# Mutating a nanobody against a DUF4431 protein

The target was a DUF4431 domain-containing protein from Rhodanobacteraceae.

Target sequence: MKTLALTASFVWLMSVPLTASAGTMKGEPKVISTDVCSVLKTPETFVNQVIRLRGLVYLGEDHMNISDKACPGQGIELVIKSDPVFKQKDVHHFYVQMNHQGRKGIATITGLFQSDPSPLTPYVLNIQHVKDVAPRK

Starting nanobody: EVQLVESGGGVVQPGRSLRLSCAASGFSIMLFTLHWVRQAPGKGLEWIGNISRTGITYYNPSLKSLVTISRDDSTNTLYLQMNSLRAEDTAIYYCARSGQHSSAIAYWGKGTLVTVSS

A model of the two together, with the target as the first chain:
């Protein structure tokens, strides 16, 4: 009966996902590509998500942020909460470079978007990766 | 765990110089503003100065000519150099760390006692 082919397909699907899941226990979380302006418009919808966005990073004395001139204002506060992440070459190099070369840089930031317990900055982007760095004029 | 451990305190004669150290663990000092604060016996806290995460130093104007703050990122250590010590420099000296998005003090060390005495 040709209808038994559907059952074999179901068994195949069950076998492959279970084997793949067992072999990939540390698979990457879903990364949401978005932009600074979209996150600022509805920040609560991005909380606890790993997001990727591109913008102007500024290293200030008290704050580091990523902004977009399409939505002028405060931007999104950036933090590096994990010391192992800070020691990754992409993150460390970008941070040191900003300290020595004008404190501004355009970059693509991937990180965990979180509620911050501080009332001064209700949301933060906890950096995980930095790529596609470009100078800012 | 965030820890700040001061060392280098002790008894020192007037006119001498002294360097205090603050060993930091659980974080990289180049991500934060770091402060030196002192408290003389029976007195309130006196801010000495800080070094920002971008490496810029700021000092209490009354102490500026007598102190130098520096850091060594490779050893994760903050320093306070004090010169021409006087009896009124007798105090417990604390290092302190900011949070990541404010220069305000969030964490304190245990302190080290400096006694300037002949």
């Amino acid at each position: 009966m040709k209808t038994l082919a559907l059952t074999a397909s179901f068994v195949w699907l069950m076998s492959v996902p279970l084997t793949a899941s067992a072999g990939t226990m540390k698979g990457e979380p879903k990364v949401i590509s978005t932009d600074v302006c979209s996150v600022l418009k509805t920040p609560e919808t991005f909380v606890n998500q790993v997001i990727r966005l591109r913008g102007l990073v500024y290293l200030g004395e008290d704050h580091m942020n990523i902004s977009d001139k399409a939505c002028p204002g405060q931007g999104i506060e950036l933090v590096i909460k994990s010391d192992p992440v800070f020691k990754q070459k992409d993150v460390h190099h970008f941070y040191v470079q900003m300290n020595h070369q004008g404190r501004k840089g355009i970059a693509t930031i991937t990180g965990l978007f979180q509620s911050d317990p501080s009332p001064l900055t209700p949301y933060v982007l906890n950096i995980q990766h930095v790529k596609d760095v470009a100078p800012r004029k | 765990e965030v820890q700040l451990v001061e060392s280098g305190g002790g008894v020192v004669q007037p006119g001498r110089s002294l360097r205090l150290s603050c060993a930091a663990s659980g974080f990289s000092i180049m991500l934060f503003t770091l402060h030196w604060v002192r408290q003389a016996p029976g007195k309130g806290l006196e801010w000495i100065g800080n070094i920002s995460r971008t490496g810029i130093t700021y000092y209490n104007p009354s102490l500026k000519s007598l102190v130098t703050i520096s850091r060594d990122d490779s050893t994760n250590t903050l320093y306070l150099q004090m010169n021409s010590l006087r009896a009124e420099d007798t105090a417990i000296y604390y290092c302190a760390r900011s949070g990541q998005h404010s220069s305000a003090i969030a964490y304190w060390g245990k302190g080290t006692l400096v006694t300037v005495s002949s």

The site on the target included a loop carrying Glu61 and Asp62, flanked by Leu59 and His63, and a helical surface bearing Asp83, Phe86 and Tyr95. Numbering is sequential along each chain and follows no antibody scheme. Every structure and every verdict on binding came from computation, not measurement.

## Round 1: glutamate in place of Arg53

Glutamate in place of Arg53, in CDR2, made a far poorer predicted binder than the start. The arginine had lain against target Leu59 and His63 and hydrogen-bonded to the backbone of Gly60 and His63. The variant could not be placed reliably, perhaps because glutamate cannot donate such bonds and brings negative charge to an acidic loop.

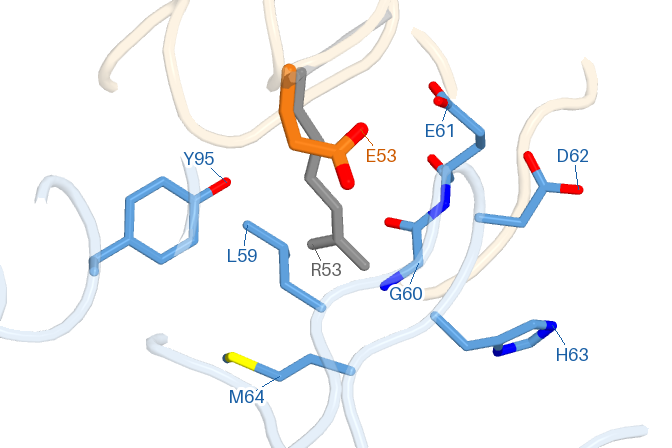
Glutamate (orange) in place of Arg53 (gray), overlaid on the earlier pose, with target residues including Leu59 and His63 in blue. These views use one predicted model apiece and draw its polar contacts as dashes; the discussion ignores those that don't recur across predictions.

## Round 2: proline in place of Ser103

Proline in place of Ser103, in CDR3, gave a better predicted binder, which became the best design so far. Serine had only grazed target Asp62, whereas proline rested against it, and binder Ile56 gained contact with target Glu61. The ring may also have steadied CDR3.

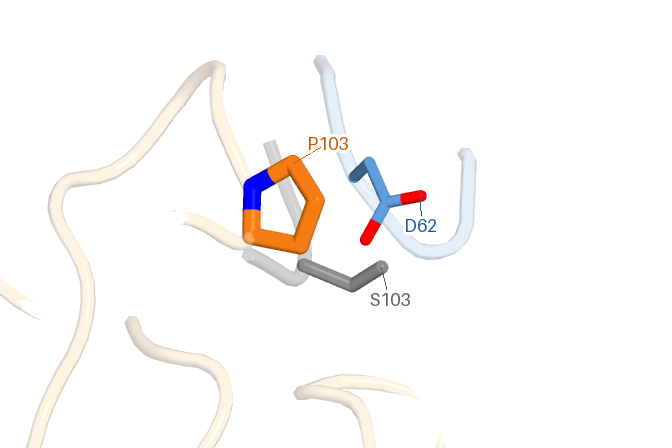
Proline in place of Ser103, beside target Asp62.

## Round 3: methionine in place of Ser28

With methionine in place of Ser28, the nanobody was a much poorer predicted binder. This CDR1 serine had hydrogen-bonded to target Asp83 and touched Phe86. No trustworthy pose emerged, but a long side chain without a hydroxyl plausibly suited that spot badly.

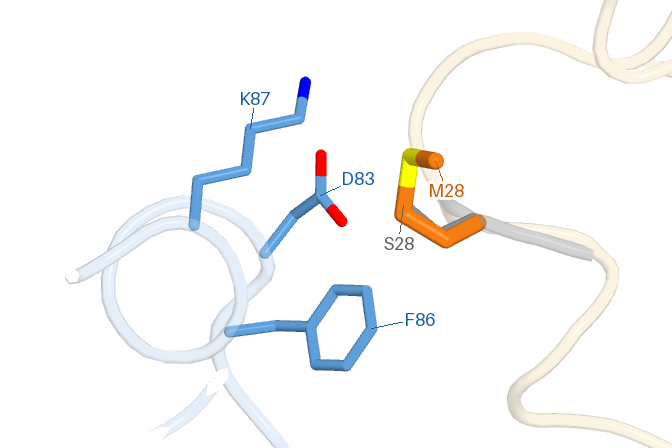
Methionine in place of Ser28, overlaid on the earlier pose near target Asp83 and Phe86.

## Round 4: arginine in place of Ile56

Arginine in place of Ile56, in CDR2, left predicted binding about the same, and isoleucine stayed. Arginine kept the contact with target Glu61 and added a salt bridge to it, but repulsion from nearby target Arg103 may have cancelled the benefit.

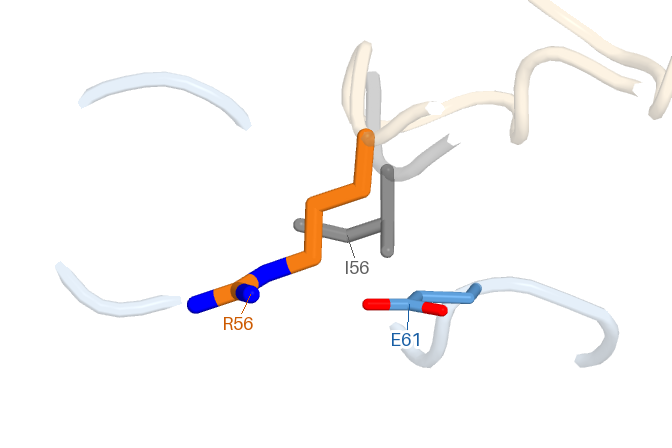
Arginine in place of Ile56, beside target Glu61.

## Round 5: leucine in place of Arg53, tyrosine in place of Thr54

Leucine in place of Arg53, together with tyrosine in place of Thr54, produced a far poorer predicted binder. Both original residues had touched target Leu59, and the threonine had also met Arg103. The new pose was uncertain, and the loss could not be assigned to either mutation alone.

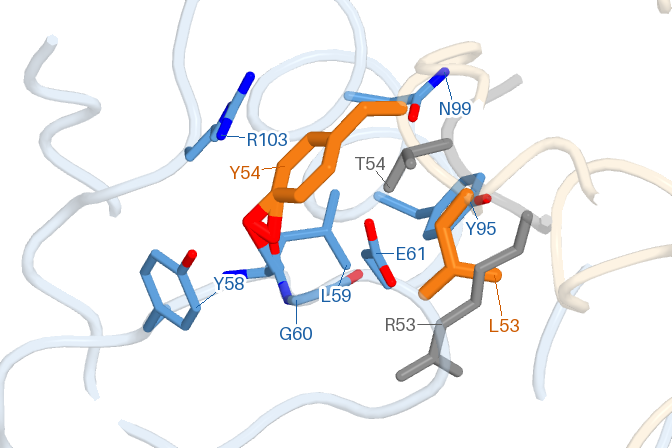
Leucine and tyrosine in place of Arg53 and Thr54, near target Leu59 and Arg103.

## Round 6: asparagine in place of Pro103

Asparagine in place of Pro103 yielded a much poorer predicted binder. The ring that had met target Asp62 was gone, and no dependable pose remained, possibly because CDR3 had become more flexible.

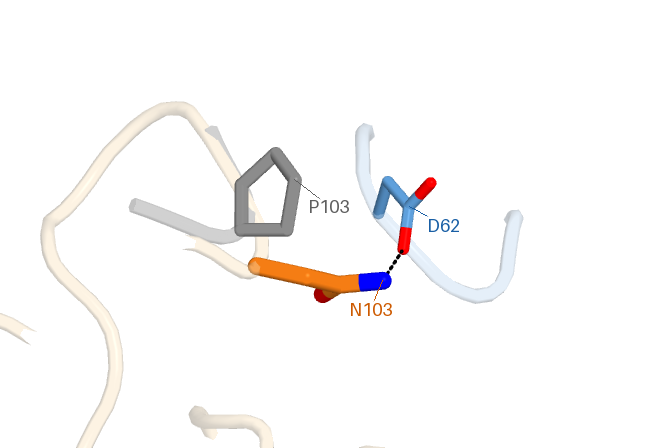
Asparagine in place of Pro103, beside target Asp62.

## Round 7: asparagine in place of Tyr58

With asparagine in place of CDR2's Tyr58, the design was neither a better nor a poorer predicted binder, and tyrosine was retained. Tyrosine had leaned on target Glu61 and hydrogen-bonded to it, while asparagine made no lasting contact, so those interactions appeared dispensable.

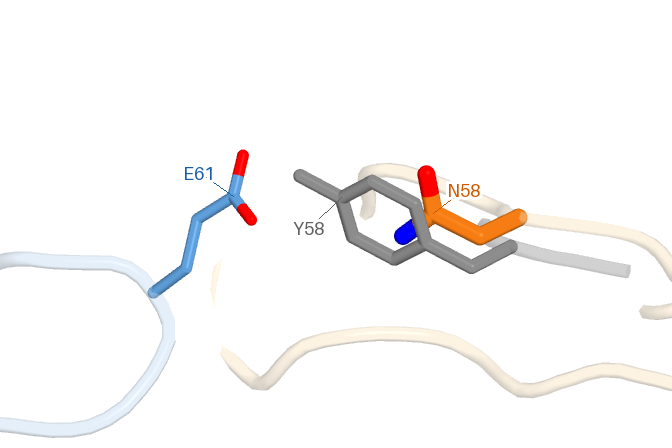
Asparagine in place of Tyr58, near target Glu61.

## Round 8: leucine in place of Pro103

Leucine in place of Pro103 made a poorer predicted binder. Although larger, it only brushed target Asp62, suggesting that proline's shape mattered more than its hydrophobicity.

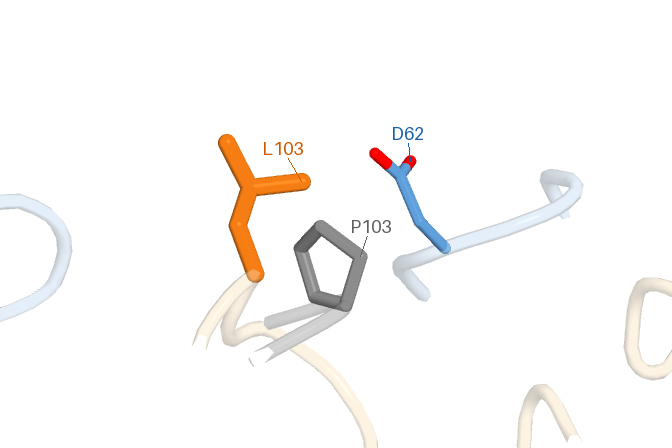
Leucine in place of Pro103, beside target Asp62.

## Round 9: tryptophan in place of Tyr58

Tryptophan in place of Tyr58 resulted in a far poorer predicted binder, with no reliable pose. Losing tyrosine's bond to target Glu61 had been harmless with asparagine, so the bulkier ring was the likelier cause.

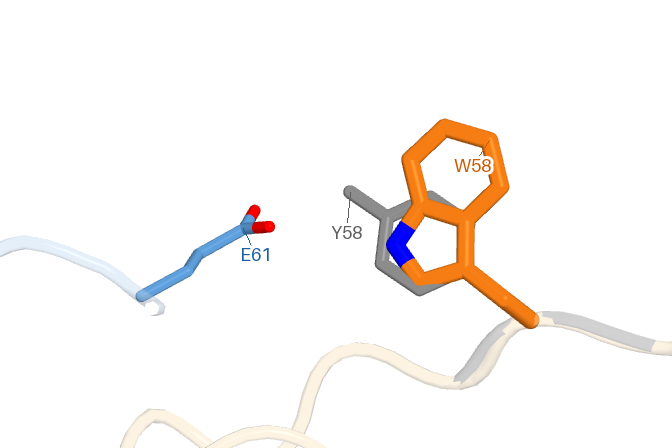
Tryptophan in place of Tyr58, overlaid on the earlier pose near target Glu61.

## Round 10: leucine in place of Thr54

Leucine in place of Thr54 gave a better predicted binder and was carried forward. It kept threonine's contacts with target Leu59 and Arg103 and also reached Gly60 and Glu61. The broader packing apparently outweighed a lost backbone hydrogen bond to Arg103.

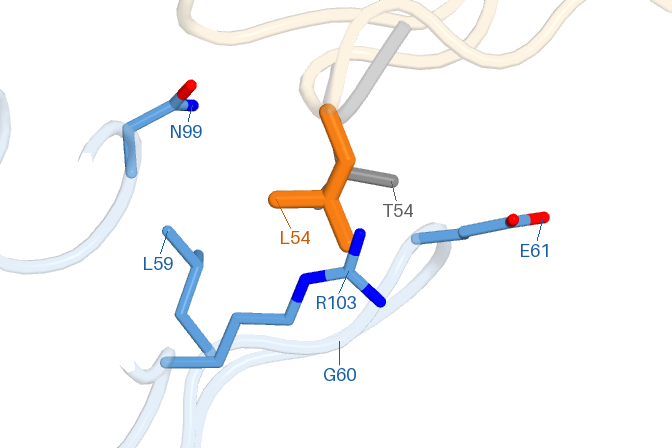
Leucine in place of Thr54, among target Leu59, Gly60, Glu61 and Arg103.

## Round 11: arginine in place of Thr33, methionine in place of Leu34

Arginine in place of Thr33 and methionine in place of Leu34, both in CDR1, made a better predicted binder, and both were kept. Threonine had scarcely reached target Glu61 and Asp62, whereas arginine formed salt bridges with them. Position 34 made no steady contact before or after. Charge pairing was the likely explanation, although neither mutation was tried alone.

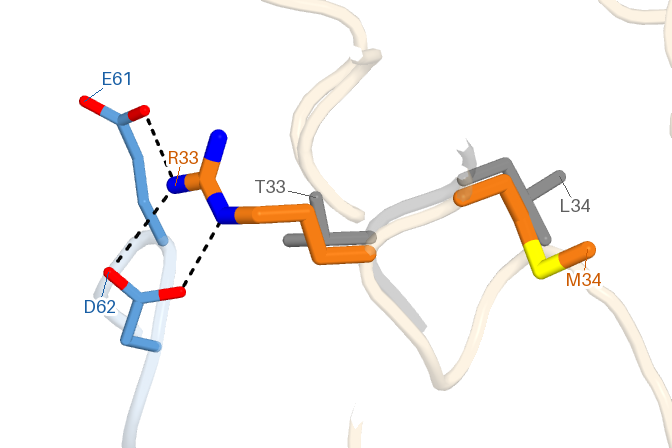
Arginine and methionine in place of Thr33 and Leu34, with target Glu61 and Asp62.

## Round 12: alanine in place of Arg53

Alanine in place of Arg53 left a much poorer predicted binder than the best design so far. Its backbone still bonded to target Asn99, but the contacts with Leu59, Gly60 and His63 vanished, as did binder Ser52's hydrogen bond to target Glu61. The arginine side chain itself therefore seemed important.

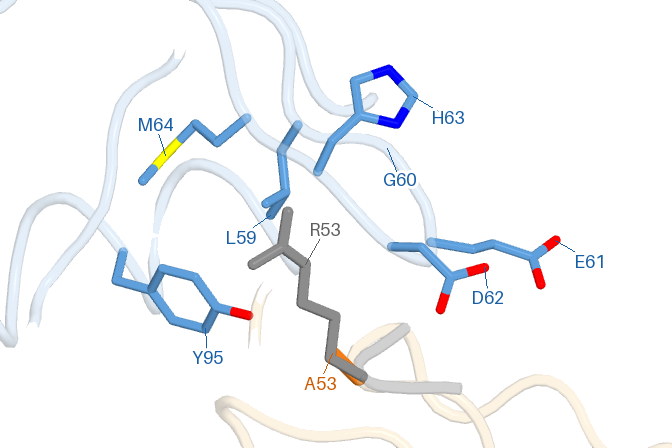
Alanine in place of Arg53, near target Leu59, Gly60 and His63.

## Round 13: glycine in place of His101

Glycine in place of His101, in CDR3, gave a comparable predicted binder and was not adopted. Histidine had touched target Glu77 and Val79 and hydrogen-bonded to Asp116. Glycine instead bonded backbone to backbone with target Asp62, which may have compensated.

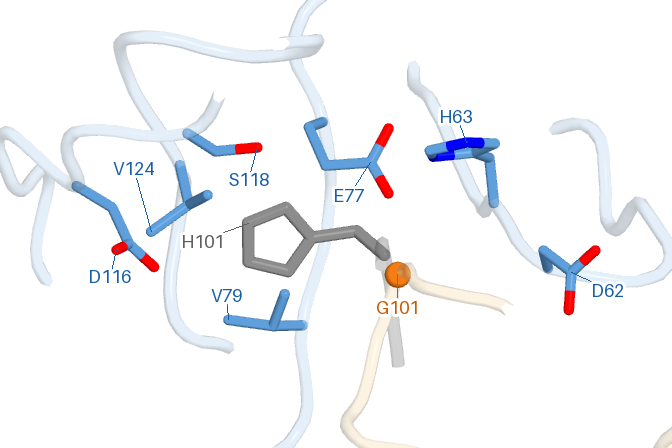
Glycine in place of His101, with target Asp62, Glu77, Val79 and Asp116.

## Round 14: isoleucine in place of Arg33, proline in place of Arg53

Combining isoleucine in place of Arg33 with proline in place of Arg53 produced a far poorer predicted binder whose pose was unresolved. The side chains behind the salt bridges and the bonds to the target's backbone went together, so their shares could not be separated.

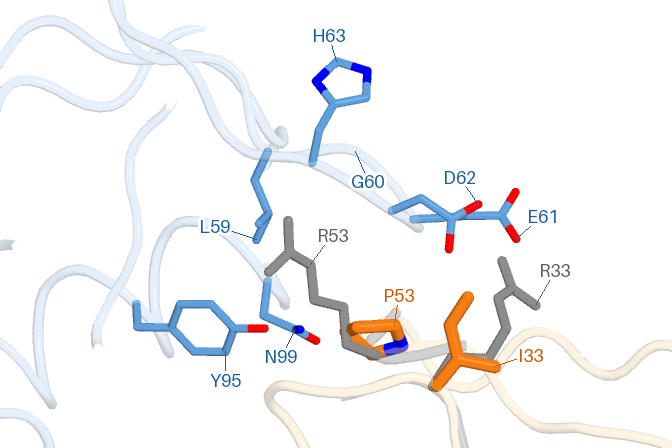
Isoleucine and proline in place of Arg33 and Arg53, overlaid on the earlier pose near target Glu61, Asp62 and His63.

## Round 15: glutamate in place of Arg33

With glutamate in place of Arg33, the design was a much poorer predicted binder. The salt bridges to target Glu61 and Asp62 disappeared, along with binder Ser52's hydrogen bond to Glu61. Glutamate found no stable partner, probably because the acidic loop repelled it.

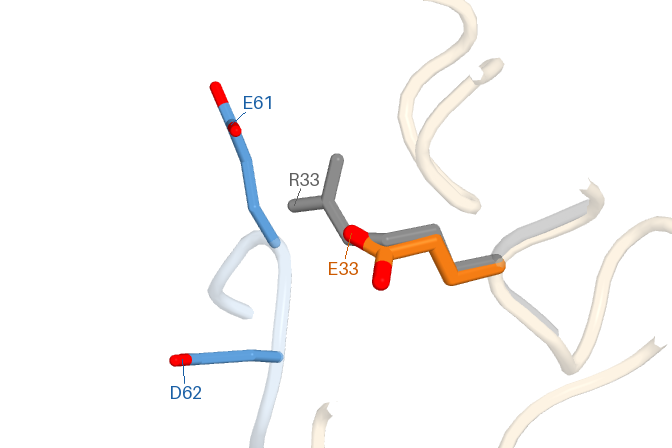
Glutamate in place of Arg33, near target Glu61 and Asp62.

## Round 16: phenylalanine in place of Leu31

Phenylalanine in place of Leu31, in CDR1, made a far poorer predicted binder. Leucine had nestled among target Ile80, Phe86 and Tyr95. The variant could not be positioned with confidence, perhaps because this hydrophobic patch had no room for a rigid ring.

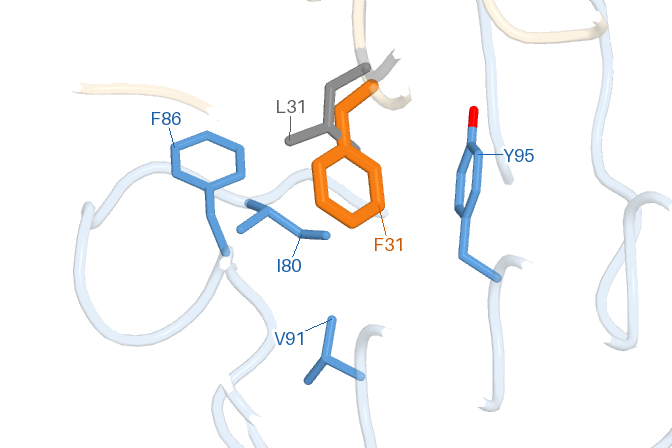
Phenylalanine in place of Leu31, overlaid on the earlier pose near target Ile80, Phe86 and Tyr95.

## Round 17: alanine in place of Gly99

Alanine in place of Gly99, in CDR3, yielded a better predicted binder and was kept. Neither residue held a target contact, so the contacts did not explain the gain, though alanine may have stiffened the loop.

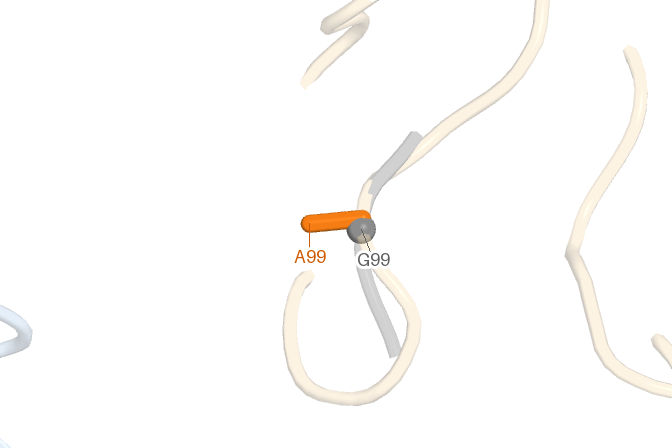
Alanine in place of Gly99, with no target residue close enough to draw.

## Round 18: phenylalanine in place of Arg53

Phenylalanine in place of Arg53 gave a much poorer predicted binder, without a credible pose. Aromatic bulk apparently could not substitute for arginine's hydrogen bonds to the backbone of target Gly60 and His63.

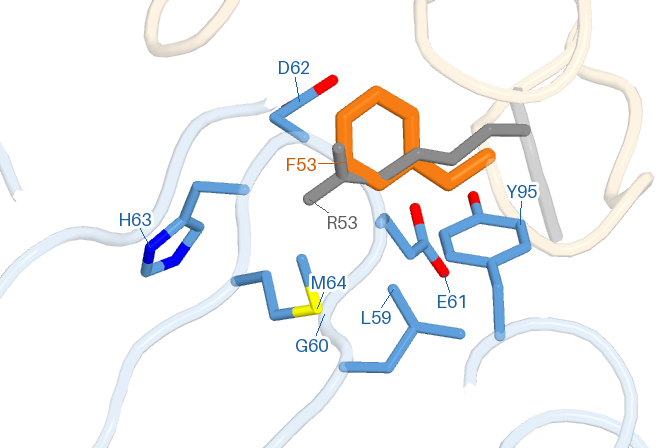
Phenylalanine in place of Arg53, near target Leu59, Gly60 and His63.

## The final design and what the target wanted

The best design came from round 17 and was a far better predicted binder than the start, with a confidently modelled interface. It had acquired Arg33, Met34, Leu54, Ala99 and Pro103.

Final nanobody: EVQLVESGGGVVQPGRSLRLSCAASGFSIMLFRMHWVRQAPGKGLEWIGNISRLGITYYNPSLKSLVTISRDDSTNTLYLQMNSLRAEDTAIYYCARSAQHSPAIAYWGKGTLVTVSS

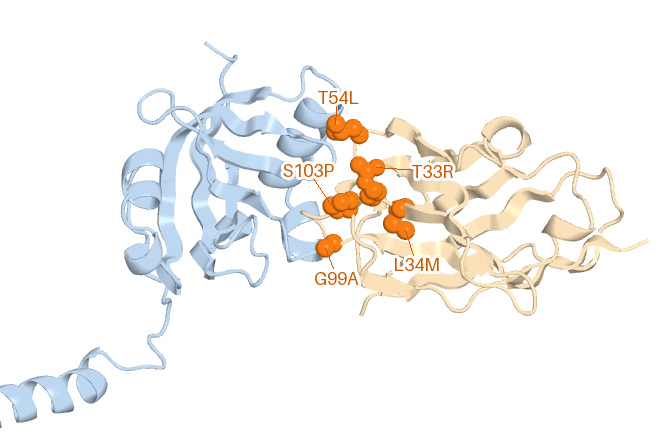
The final complex, with the target pale blue, the nanobody pale orange and its mutated side chains as orange spheres.

The predictions favored a binder gathered around the target's acidic loop: Arg53 bonding to its backbone, Arg33 pairing with its carboxylates, and nonpolar Leu54 and Pro103 fitted against it. On the helical surface they favored the binder's small, polar Ser28 and aliphatic Leu31, and within CDR3 they preferred alanine to glycine at position 99. Binder positions 56, 58 and 101 each tolerated a substitution without gain. The changes to avoid, by these predictions, were replacing Arg53 or Pro103, facing the acidic loop with another acid, and adding bulk at binder positions 28, 31 or 58.